Side-chain swaps in an antibody Fv against the Csl4 S1 motif domain

Target, the S1 motif domain of exosome complex component Csl4 from Schizosaccharomyces pombe: GSIVLARVSRINARQATVNISVVDDVCTKDEFQGVIHVQDIRATEKNKVKVQNSFRPGDIVRALVISLGDGSSYFLTTAR

Starting Fv: VH: QITLKESGPTLVKPTQTLTLTCTFSGFSRSGLYGVFSWIRQPPGKALEWLASIYWRGTKLYNPSLKSRLTVTKDTSKNQVVLTMTNMDPVDTATYYCARERNLYFAYWGQGTLVTVSS VL: DIQMTQSPSSLSTSVGDRVTITCRASQDVEDWLAWYQQKPGKAPKLLIYDATKLESGVASRFSGSGSGTDFTFTISSLQPEDVATYFCQQSDYETETFGQGTKLEIK

The two are predicted to dock like this:
């Protein structure tokens, strides 16, 4: 349930990959990888969301951690 | 340790509906939020992606087969279920359940061969 | 539709040889590409992800290179256990697409 600040590093049609540097307002020692899947970008109209219309590489995003992920990346949501 | 296992019929008659179940285990609570996919491989041929289901229920389907496919997930039973309607002999293939890591299929079940014949 | 074309379709070579397999995408997929090994009767095994990154637990003789549309998979010194079919896979678009495979045998 933590809130993070992250920089978008790369995108494709299914997800945005981000580098997490701030967790609950504390800068981390190392960056961690996070993923925002297309379904987690917006709470409504999920079938109309396009990753490339939502994020660009370099963007700073504020996101909620929803899962510790698959062992390599944290899963994040911007859907409030 | 993460495991996936496909179960269902191995012989199906033409026009029947195939239902396959993937049972997954070995995940921590965080592992329950993975993306699960169905991929098939006709004997001696290339892999063909069929469908994916995300942890919040979003589903993606291979457009050429979309009208015939349904994928669902039951997290209480650790299962992902594929239904494919109107089976035909050309659908004879090994059907795999897989789990993604960063868009790539890092975990695979052993596969189940489904033969479609009279 | 993204087409993934592998070359060659089959290859027979000797233990210790360098093996090179290529994969070409019909459209730019950046580096969203993976390589898999599949032995007869077994599920595929992920070897290389993001075009160049070695999956954990995979031998260092396997490597990948390329970006955009042209990709190369290399085995630096072929071992007997490397007899398998090798597939590329793109993941840049909403659909997943696999190459048709390259069957590798030892002569």
């Amino acid at each position: 349930g933590s809130i993070v600040l992250a920089r978008v590093s790369r995108i494709n049609a299914r997800q945005a990959t981000v580098n997490i540097s701030v967790v609950d307002d504390v800068c981390t020692k190392d960056e961690f990888q996070g993923v925002i899947h297309v379904q987690d970008i917006r709470a409504t109209e999920k079938n109309k969301v396009k990753v490339q219309n939502s994020f660009r590489p370099g963007d700073i995003v504020r996101a909620l951690v929803i899962s510790l992920g698959d062992g390599s990346s944290y899963f994040l949501t911007t859907a409030r | 340790q993460i495991t996936l296992k496909e179960s269902g019929p191995t012989l199906v008659k033409p026009t029947q509906t195939l239902t396959l179940t993937c049972t997954f285990s070995g995940f921590s609570r965080s592992g329950l939020y993975g993306v699960f996919s169905w991929i098939r491989q006709p004997p001696g041929k290339a892999l063909e992606w069929l469908a994916s289901i995300y942890w919040r229920g979003t589903k993606l389907y291979n457009p050429s087969l979309k009208s015939r496919l349904t994928v669902t997930k039951d997290t209480s039973k650790n299962q992902v279920v594929l239904t494919m309607t109107n089976m035909d002999p050309v659908d004879t293939a090994t059907y795999y359940c897989a789990r993604e890591r960063n868009l790539y299929f890092a975990y695979w079940g052993q596969g189940t061969l489904v033969t479609v014949s009279s | 539709d993204i087409q993934m074309t592998q070359s060659p379709s089959s290859l027979s070579t000797s233990v210790g040889d360098r093996v090179t397999i290529t994969c070409r995408a019909s459209q730019d997929v950046e580096d969203w590409l993976a390589w898999y090994q599949q032995k007869p009767g077994k599920a595929p095994k992920l070897l290389i992800y993001d075009a160049t990154k070695l999956e954990s637990g995979v031998a260092s003789r396997f490597s990948g290179s390329g970006s955009g549309t042209d990709f190369t998979f290399t085995i630096s010194s072929l071992q007997p256990e490397d007899v398998a079919t090798y597939f590329c896979q793109q993941s840049d678009y909403e659909t997943e697409t696999f190459g048709q495979g390259t069957k590798l045998e030892i002569k």

The site combines strand and loop residues. In the starting model, the light chain (LC) meets target Arg10, Ile11 and Asn12, and both antibody chains contact target Arg14. The heavy chain (HC) also covers target His37, Gln39 and Asp40, along with much of the stretch from Ser67 to Phe75. Antibody residues always carry HC or LC here, and numbering is sequential along each chain.

All structures and binding effects below are computed, and none has been checked at the bench. Each mutant is compared with the template, meaning the best design up to that point.

1. LC D92Q replaces a CDR-L3 aspartate that only grazes target Asn12 and Ala13. The swap is predicted to be helpful, and this mutant becomes the template. LC Gln92 forms a backbone-to-backbone hydrogen bond with target Ala13, while HC Ser30 loses its bond to target Ser67 and HC Arg101 comes away from target Ser72. Since the new bond uses main-chain atoms, glutamine probably acts indirectly, perhaps letting the loop settle closer once the negative charge is gone.

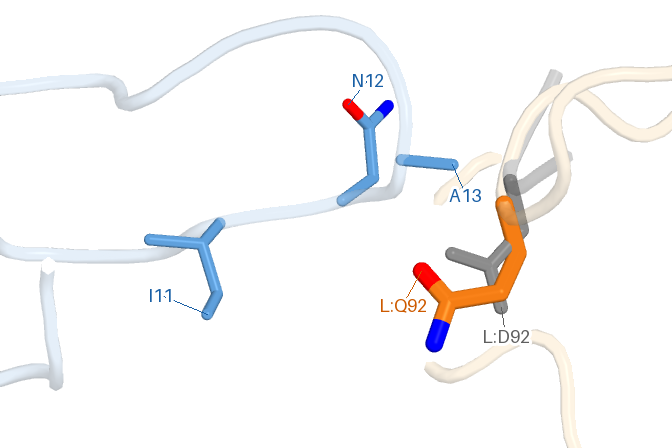
LC D92Q beside target Ile11, Asn12 and Ala13, with the old side chain in gray, the new one in orange and target residues in blue. The close-ups each come from a single predicted structure, whose polar contacts are dashed; the description keeps to bonds found in a majority of the models.

2. LC E30Y puts tyrosine in place of a CDR-L1 glutamate that brushes target Ile11. This mutant is predicted to bind more weakly and is dropped. The ring finds no lasting partner on the target, although LC Gln92 now rests against target Asn12. The contacts don't explain the loss, but one possibility is that the acid offers some longer-range attraction to target Arg10.

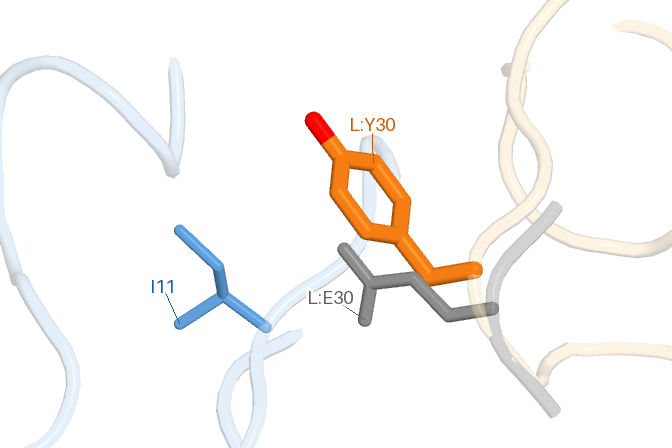
LC E30Y shown with target Ile11.

3. LC D50Y changes the CDR-L2 aspartate that forms a salt bridge with target Arg10. The prediction is for much weaker binding, so LC Asp50 stays. The complex cannot be modeled reliably, which leaves no new contacts to interpret. A reasonable inference is that the arginine needs this compact counter-charge, that a bulky ring doesn't fit here, or both.

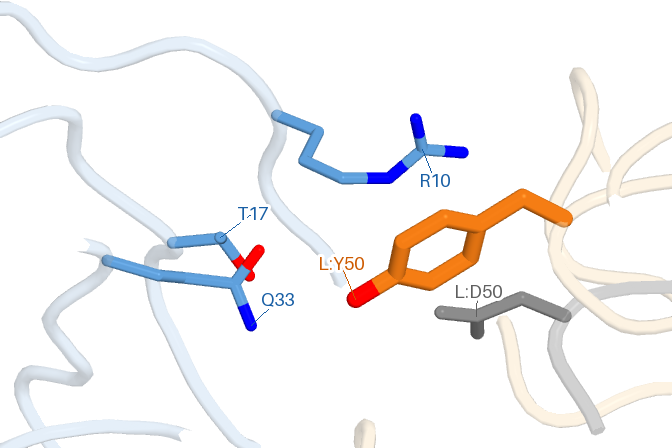
LC D50Y with target Arg10, Thr17 and Gln33.

4. HC E100R reverses the charge of a CDR-H3 glutamate paired with target Arg14. This is predicted to be very harmful, and the template is unchanged. No trustworthy bound arrangement emerges. Most likely the swap costs twice, removing a salt bridge and placing a positive group next to a positive target side chain.

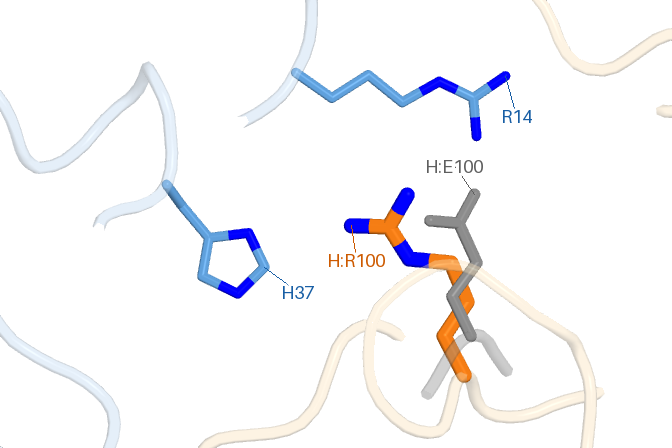
HC E100R near target Arg14 and His37.

5. LC S91L alters a CDR-L3 serine whose backbone hydrogen-bonds to target Asn12. Predicted binding is about the same, and the template keeps serine. LC Leu91 makes the same bond, and framework residue HC Trp49 picks up contact with target Arg14. A main-chain interaction doesn't require the serine hydroxyl, which probably explains why such a different side chain is tolerated.

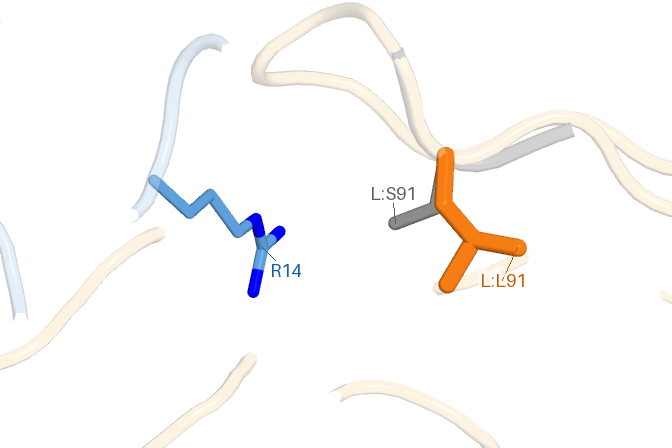
LC S91L shown with target Arg14.

6. LC T95S takes a methyl group off a CDR-L3 threonine that has no consistent contact with the target. The swap is predicted to be harmless but brings no gain, so it isn't kept. LC Ser95 stays out of the interface too, as one might expect for a conservative change away from the binding surface.

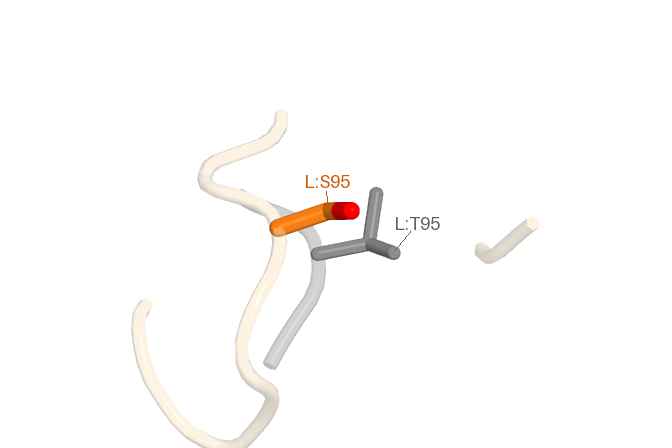
LC T95S, with no target residue close enough to draw.

7. HC L103T exchanges a CDR-H3 leucine lying against target Arg14 and Gln15 for threonine. The mutant is predicted to bind more tightly and takes over as the template. HC Thr103 retains that packing and adds a hydrogen bond to target Asn12. Elsewhere, HC Ser30 regains its backbone bond to target Ser67, and HC Trp49 meets target Arg14. Threonine seems to suit this polar patch because it offers a hydroxyl while keeping enough carbon surface to pack.

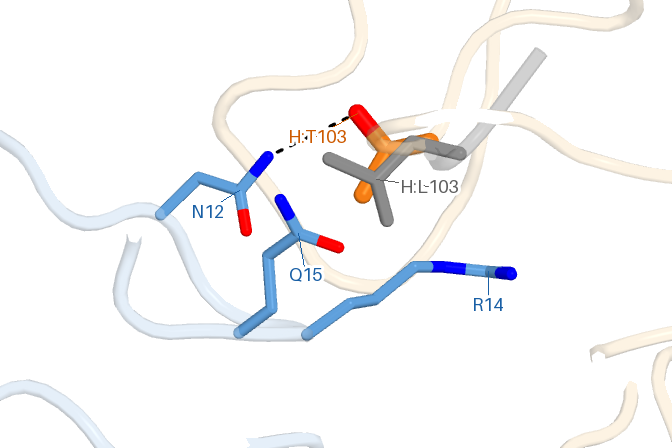
HC L103T among target Asn12, Arg14 and Gln15.

8. LC E96F puts phenylalanine where a CDR-L3 glutamate both packs against target Arg14 and forms a salt bridge with it. Tighter binding is predicted, and the swap joins the template. LC Phe96 keeps the packing without the charge pair. Aromatic rings often sit well against arginine, and HC Glu100 still supplies a counter-charge, so the light-chain acid may be dispensable. The heavy-chain contacts also shift: HC Trp55 settles onto target Ile66, Ser67 and Phe75, HC Tyr33 leaves target Ile66 and Phe75, and HC Ser30 loses its bond to target Ser67. Some of the benefit could come from that rearrangement.

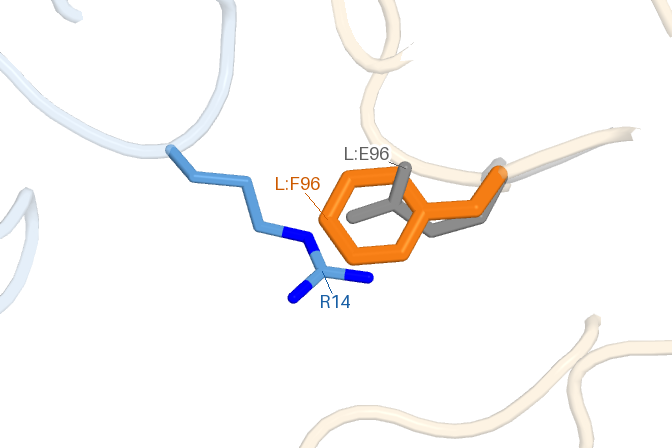
LC E96F next to target Arg14.

9. HC W55M substitutes methionine for the CDR-H2 tryptophan now resting on target Ile66, Ser67 and Phe75. The predicted effect is neutral, and tryptophan remains. HC Met55 has no stable hold on the target, but HC Tyr33 returns to target Ile66, and HC Ser30 contacts target Gly69 and hydrogen-bonds to target Asp70. CDR-H1 appears able to make up for the missing ring.

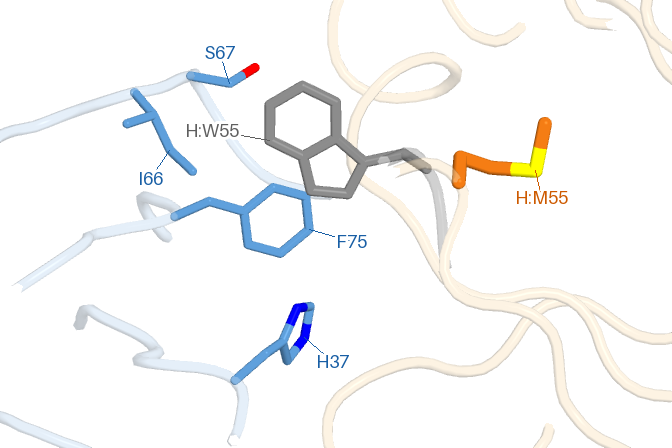
HC W55M with target His37, Ile66, Ser67 and Phe75.

10. HC Y54N replaces the CDR-H2 tyrosine that sits against target His37 and Gln39. The swap is predicted to be harmful and is left out. HC Asn54 hydrogen-bonds to target Gln39 but no longer packs against target His37. HC Trp55 comes off target Ser67 and Phe75, while HC Arg56 leaves target Ile66 and lies near the similarly charged target Lys46. The new bond apparently cannot repay the packing lost along the loop.

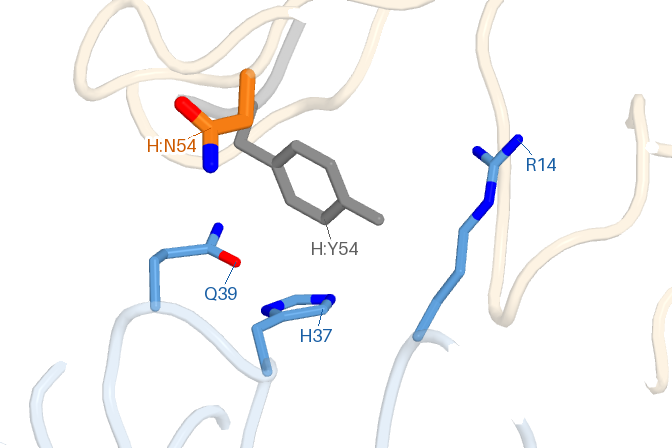
HC Y54N with target Arg14, His37 and Gln39.

11. HC Y54D puts an acid in place of the same ring, the template's contact with target His37 and Gln39. Binding is predicted to weaken, so the template stands. HC Asp54 only skims those residues. HC Tyr33 gains target Phe75, but HC Trp49, HC Trp55 and HC Arg56 lose target Arg14, Ser67 and Ile66, respectively. Aspartate is probably too short to fill the space, and it finds no salt bridge in return.

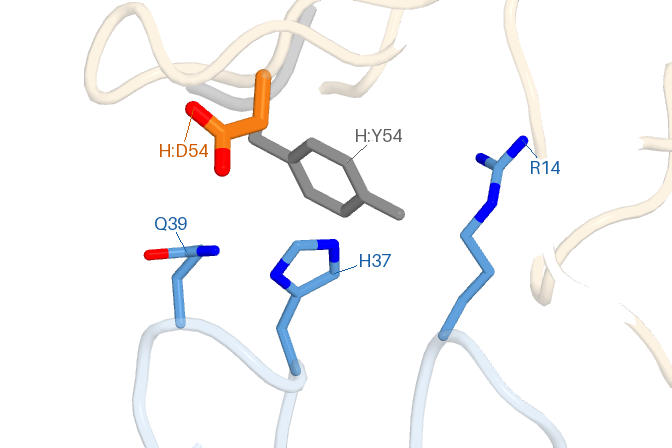
HC Y54D alongside target Arg14, His37 and Gln39.

12. HC R56G removes a CDR-H2 side chain that forms a salt bridge with target Asp40 and leans on target Ile66. The mutant is predicted to bind about as well as the template and isn't adopted. The HC Gly56 backbone hydrogen-bonds to target Gln39, HC Tyr33 reaches target Phe75, and HC Val35 meets target His37. Against that, HC Trp49 loses target Arg14, and HC Trp55 loses target Ser67 and Phe75. The gains may offset the losses, or the salt bridge may be worth little to begin with.

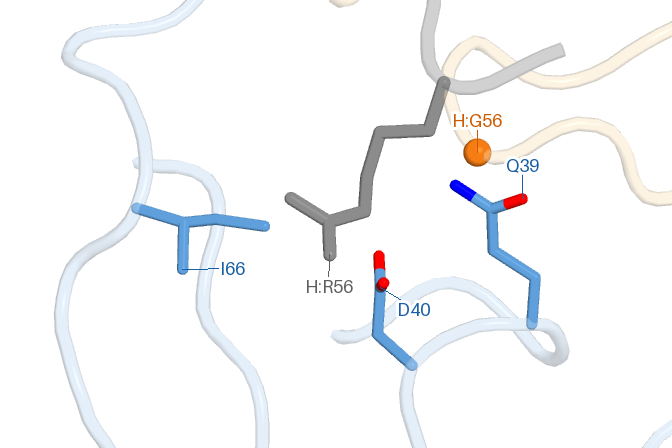
HC R56G near target Gln39, Asp40 and Ile66.

13. LC D31G removes a CDR-L1 carboxylate that pairs with target Arg10. The change is predicted to be harmless, though with no advantage it isn't carried forward. LC Gly31 makes only glancing contact with the arginine. LC Asp50 is still there to balance the charge, which may be why this acid can be spared.

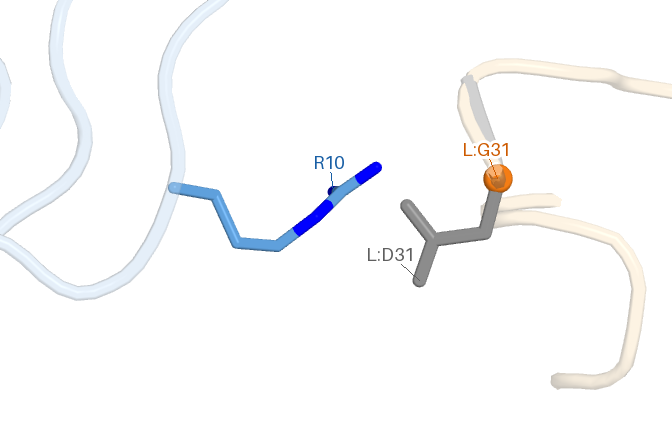
LC D31G beside target Arg10.

14. LC W32D swaps out a CDR-L1 tryptophan that lies across target Arg10, Ile11 and Asn12 and hydrogen-bonds to the backbone of that isoleucine. This mutant is predicted to bind far more weakly and is discarded. LC Asp32 forms a salt bridge with target Arg10, but LC Asp31 loses its own. Heavy-chain contacts shift too, with gains at target Gln39, Leu68 and Gly69 and losses at target Ile66 and Ser67. The likely problem is that relocating a charge pair replaces neither the indole's broad surface nor its hydrogen-bond donor.

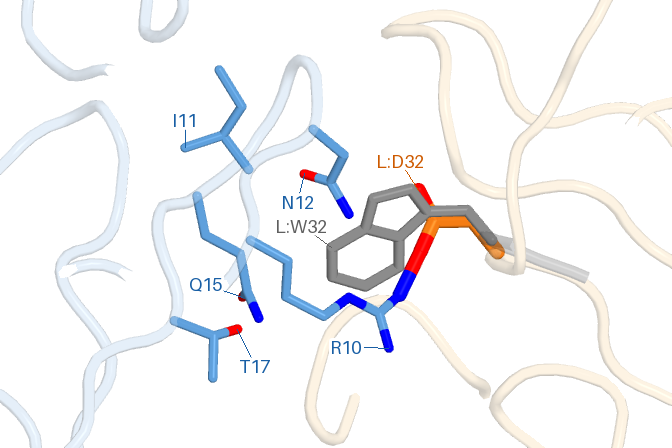
LC W32D with target Arg10, Ile11, Asn12, Gln15 and Thr17.

15. LC Y93H changes a CDR-L3 tyrosine in marginal contact with target Ala13. The prediction is essentially unchanged, so tyrosine is retained. LC His93 touches the alanine just as lightly, while HC Tyr33 gains target Phe75 and HC Trp55 loses target Ser67. Neither ring at this light-chain position seems to contribute much.

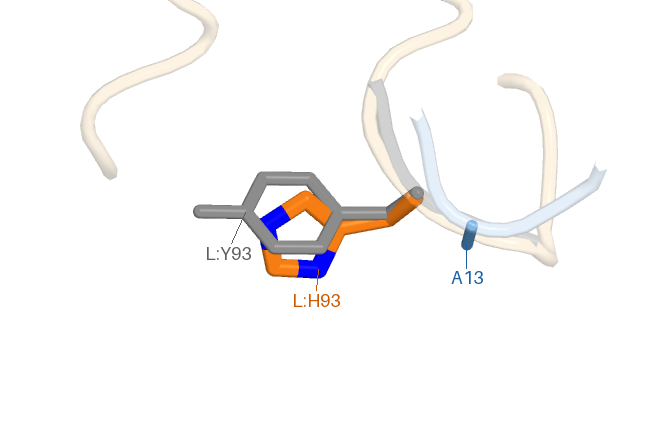
LC Y93H near target Ala13.

16. HC Y54A cuts the tyrosine over target His37 and Gln39 back to a methyl group. Weaker binding is predicted, and the swap is set aside. HC Ala54 contacts only target Gln39. HC Trp55 and HC Arg56 shed the same packing as in the asparagine mutant, and the latter again approaches target Lys46. A new salt bridge from HC Arg99 to target Asp70, plus HC Tyr33 on target Phe75, apparently falls short of compensating.

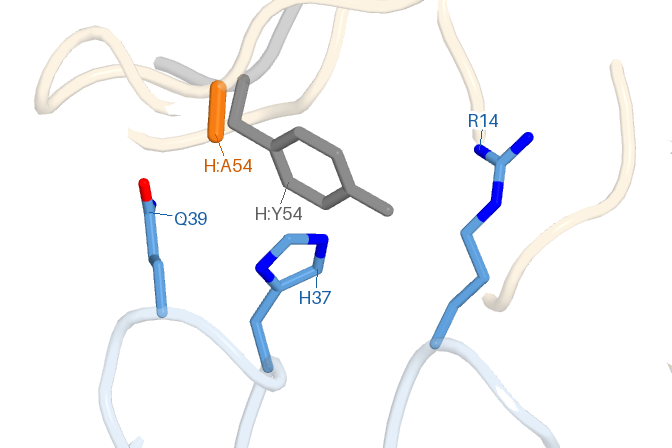
HC Y54A shown with target Arg14, His37 and Gln39.

17. HC Y54Q places a longer, flexible amide where tyrosine meets target His37 and Gln39. It is predicted to be harmful, leaving the template as it is. HC Gln54 packs against target Gln39 alone. HC Tyr33 gains target Phe75, but HC Trp55 loses target Ser67 and HC Arg56 loses target Ile66. Every replacement tried here gives up packing on target His37 and loosens neighboring contacts, suggesting that the ring both covers the histidine and helps position CDR-H2.

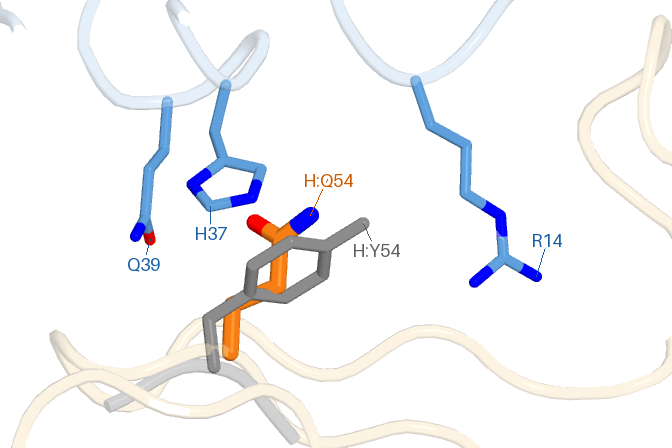
HC Y54Q beside target Arg14, His37 and Gln39.

The best design overall is mutant 8, which carries LC D92Q, HC L103T and LC E96F. It is predicted to bind far more tightly than the starting Fv, and its interface is modeled with confidence.

Its sequence: VH: QITLKESGPTLVKPTQTLTLTCTFSGFSRSGLYGVFSWIRQPPGKALEWLASIYWRGTKLYNPSLKSRLTVTKDTSKNQVVLTMTNMDPVDTATYYCARERNTYFAYWGQGTLVTVSS VL: DIQMTQSPSSLSTSVGDRVTITCRASQDVEDWLAWYQQKPGKAPKLLIYDATKLESGVASRFSGSGSGTDFTFTISSLQPEDVATYFCQQSQYETFTFGQGTKLEIK

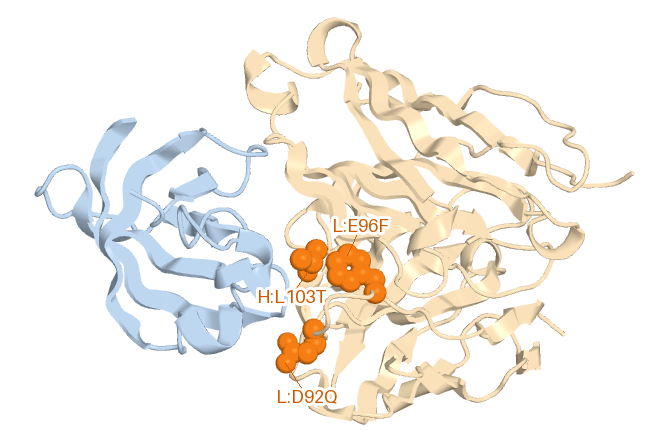
The whole final complex, with the target in pale blue, the Fv in pale orange and side chains that differ from the start as orange spheres.

For this target, the predictions favor giving both Arg10 and Arg14 an acid plus aromatic packing. Target Arg10 gets these from LC Asp50 and LC Trp32, and target Arg14 from HC Glu100 and LC Phe96. Around target Asn12 and Ala13, they favor neutral polar residues: HC Thr103 for packing and a hydrogen bond, and LC Gln92 for a main-chain bond. Over target His37 and Gln39, HC Tyr54 is preferred to all the smaller residues tried, though other aromatics are untested.

The models argue most strongly against a positive charge at HC 100, trading the acid at LC 50 for a bulky ring, or trading the ring at LC 32 for an acid. They also prefer glutamate to tyrosine at LC 30. There appears to be more freedom at HC 55 and 56 and at LC 31, 91, 93 and 95, where the swaps tried leave predicted binding about level, even when a salt bridge is lost.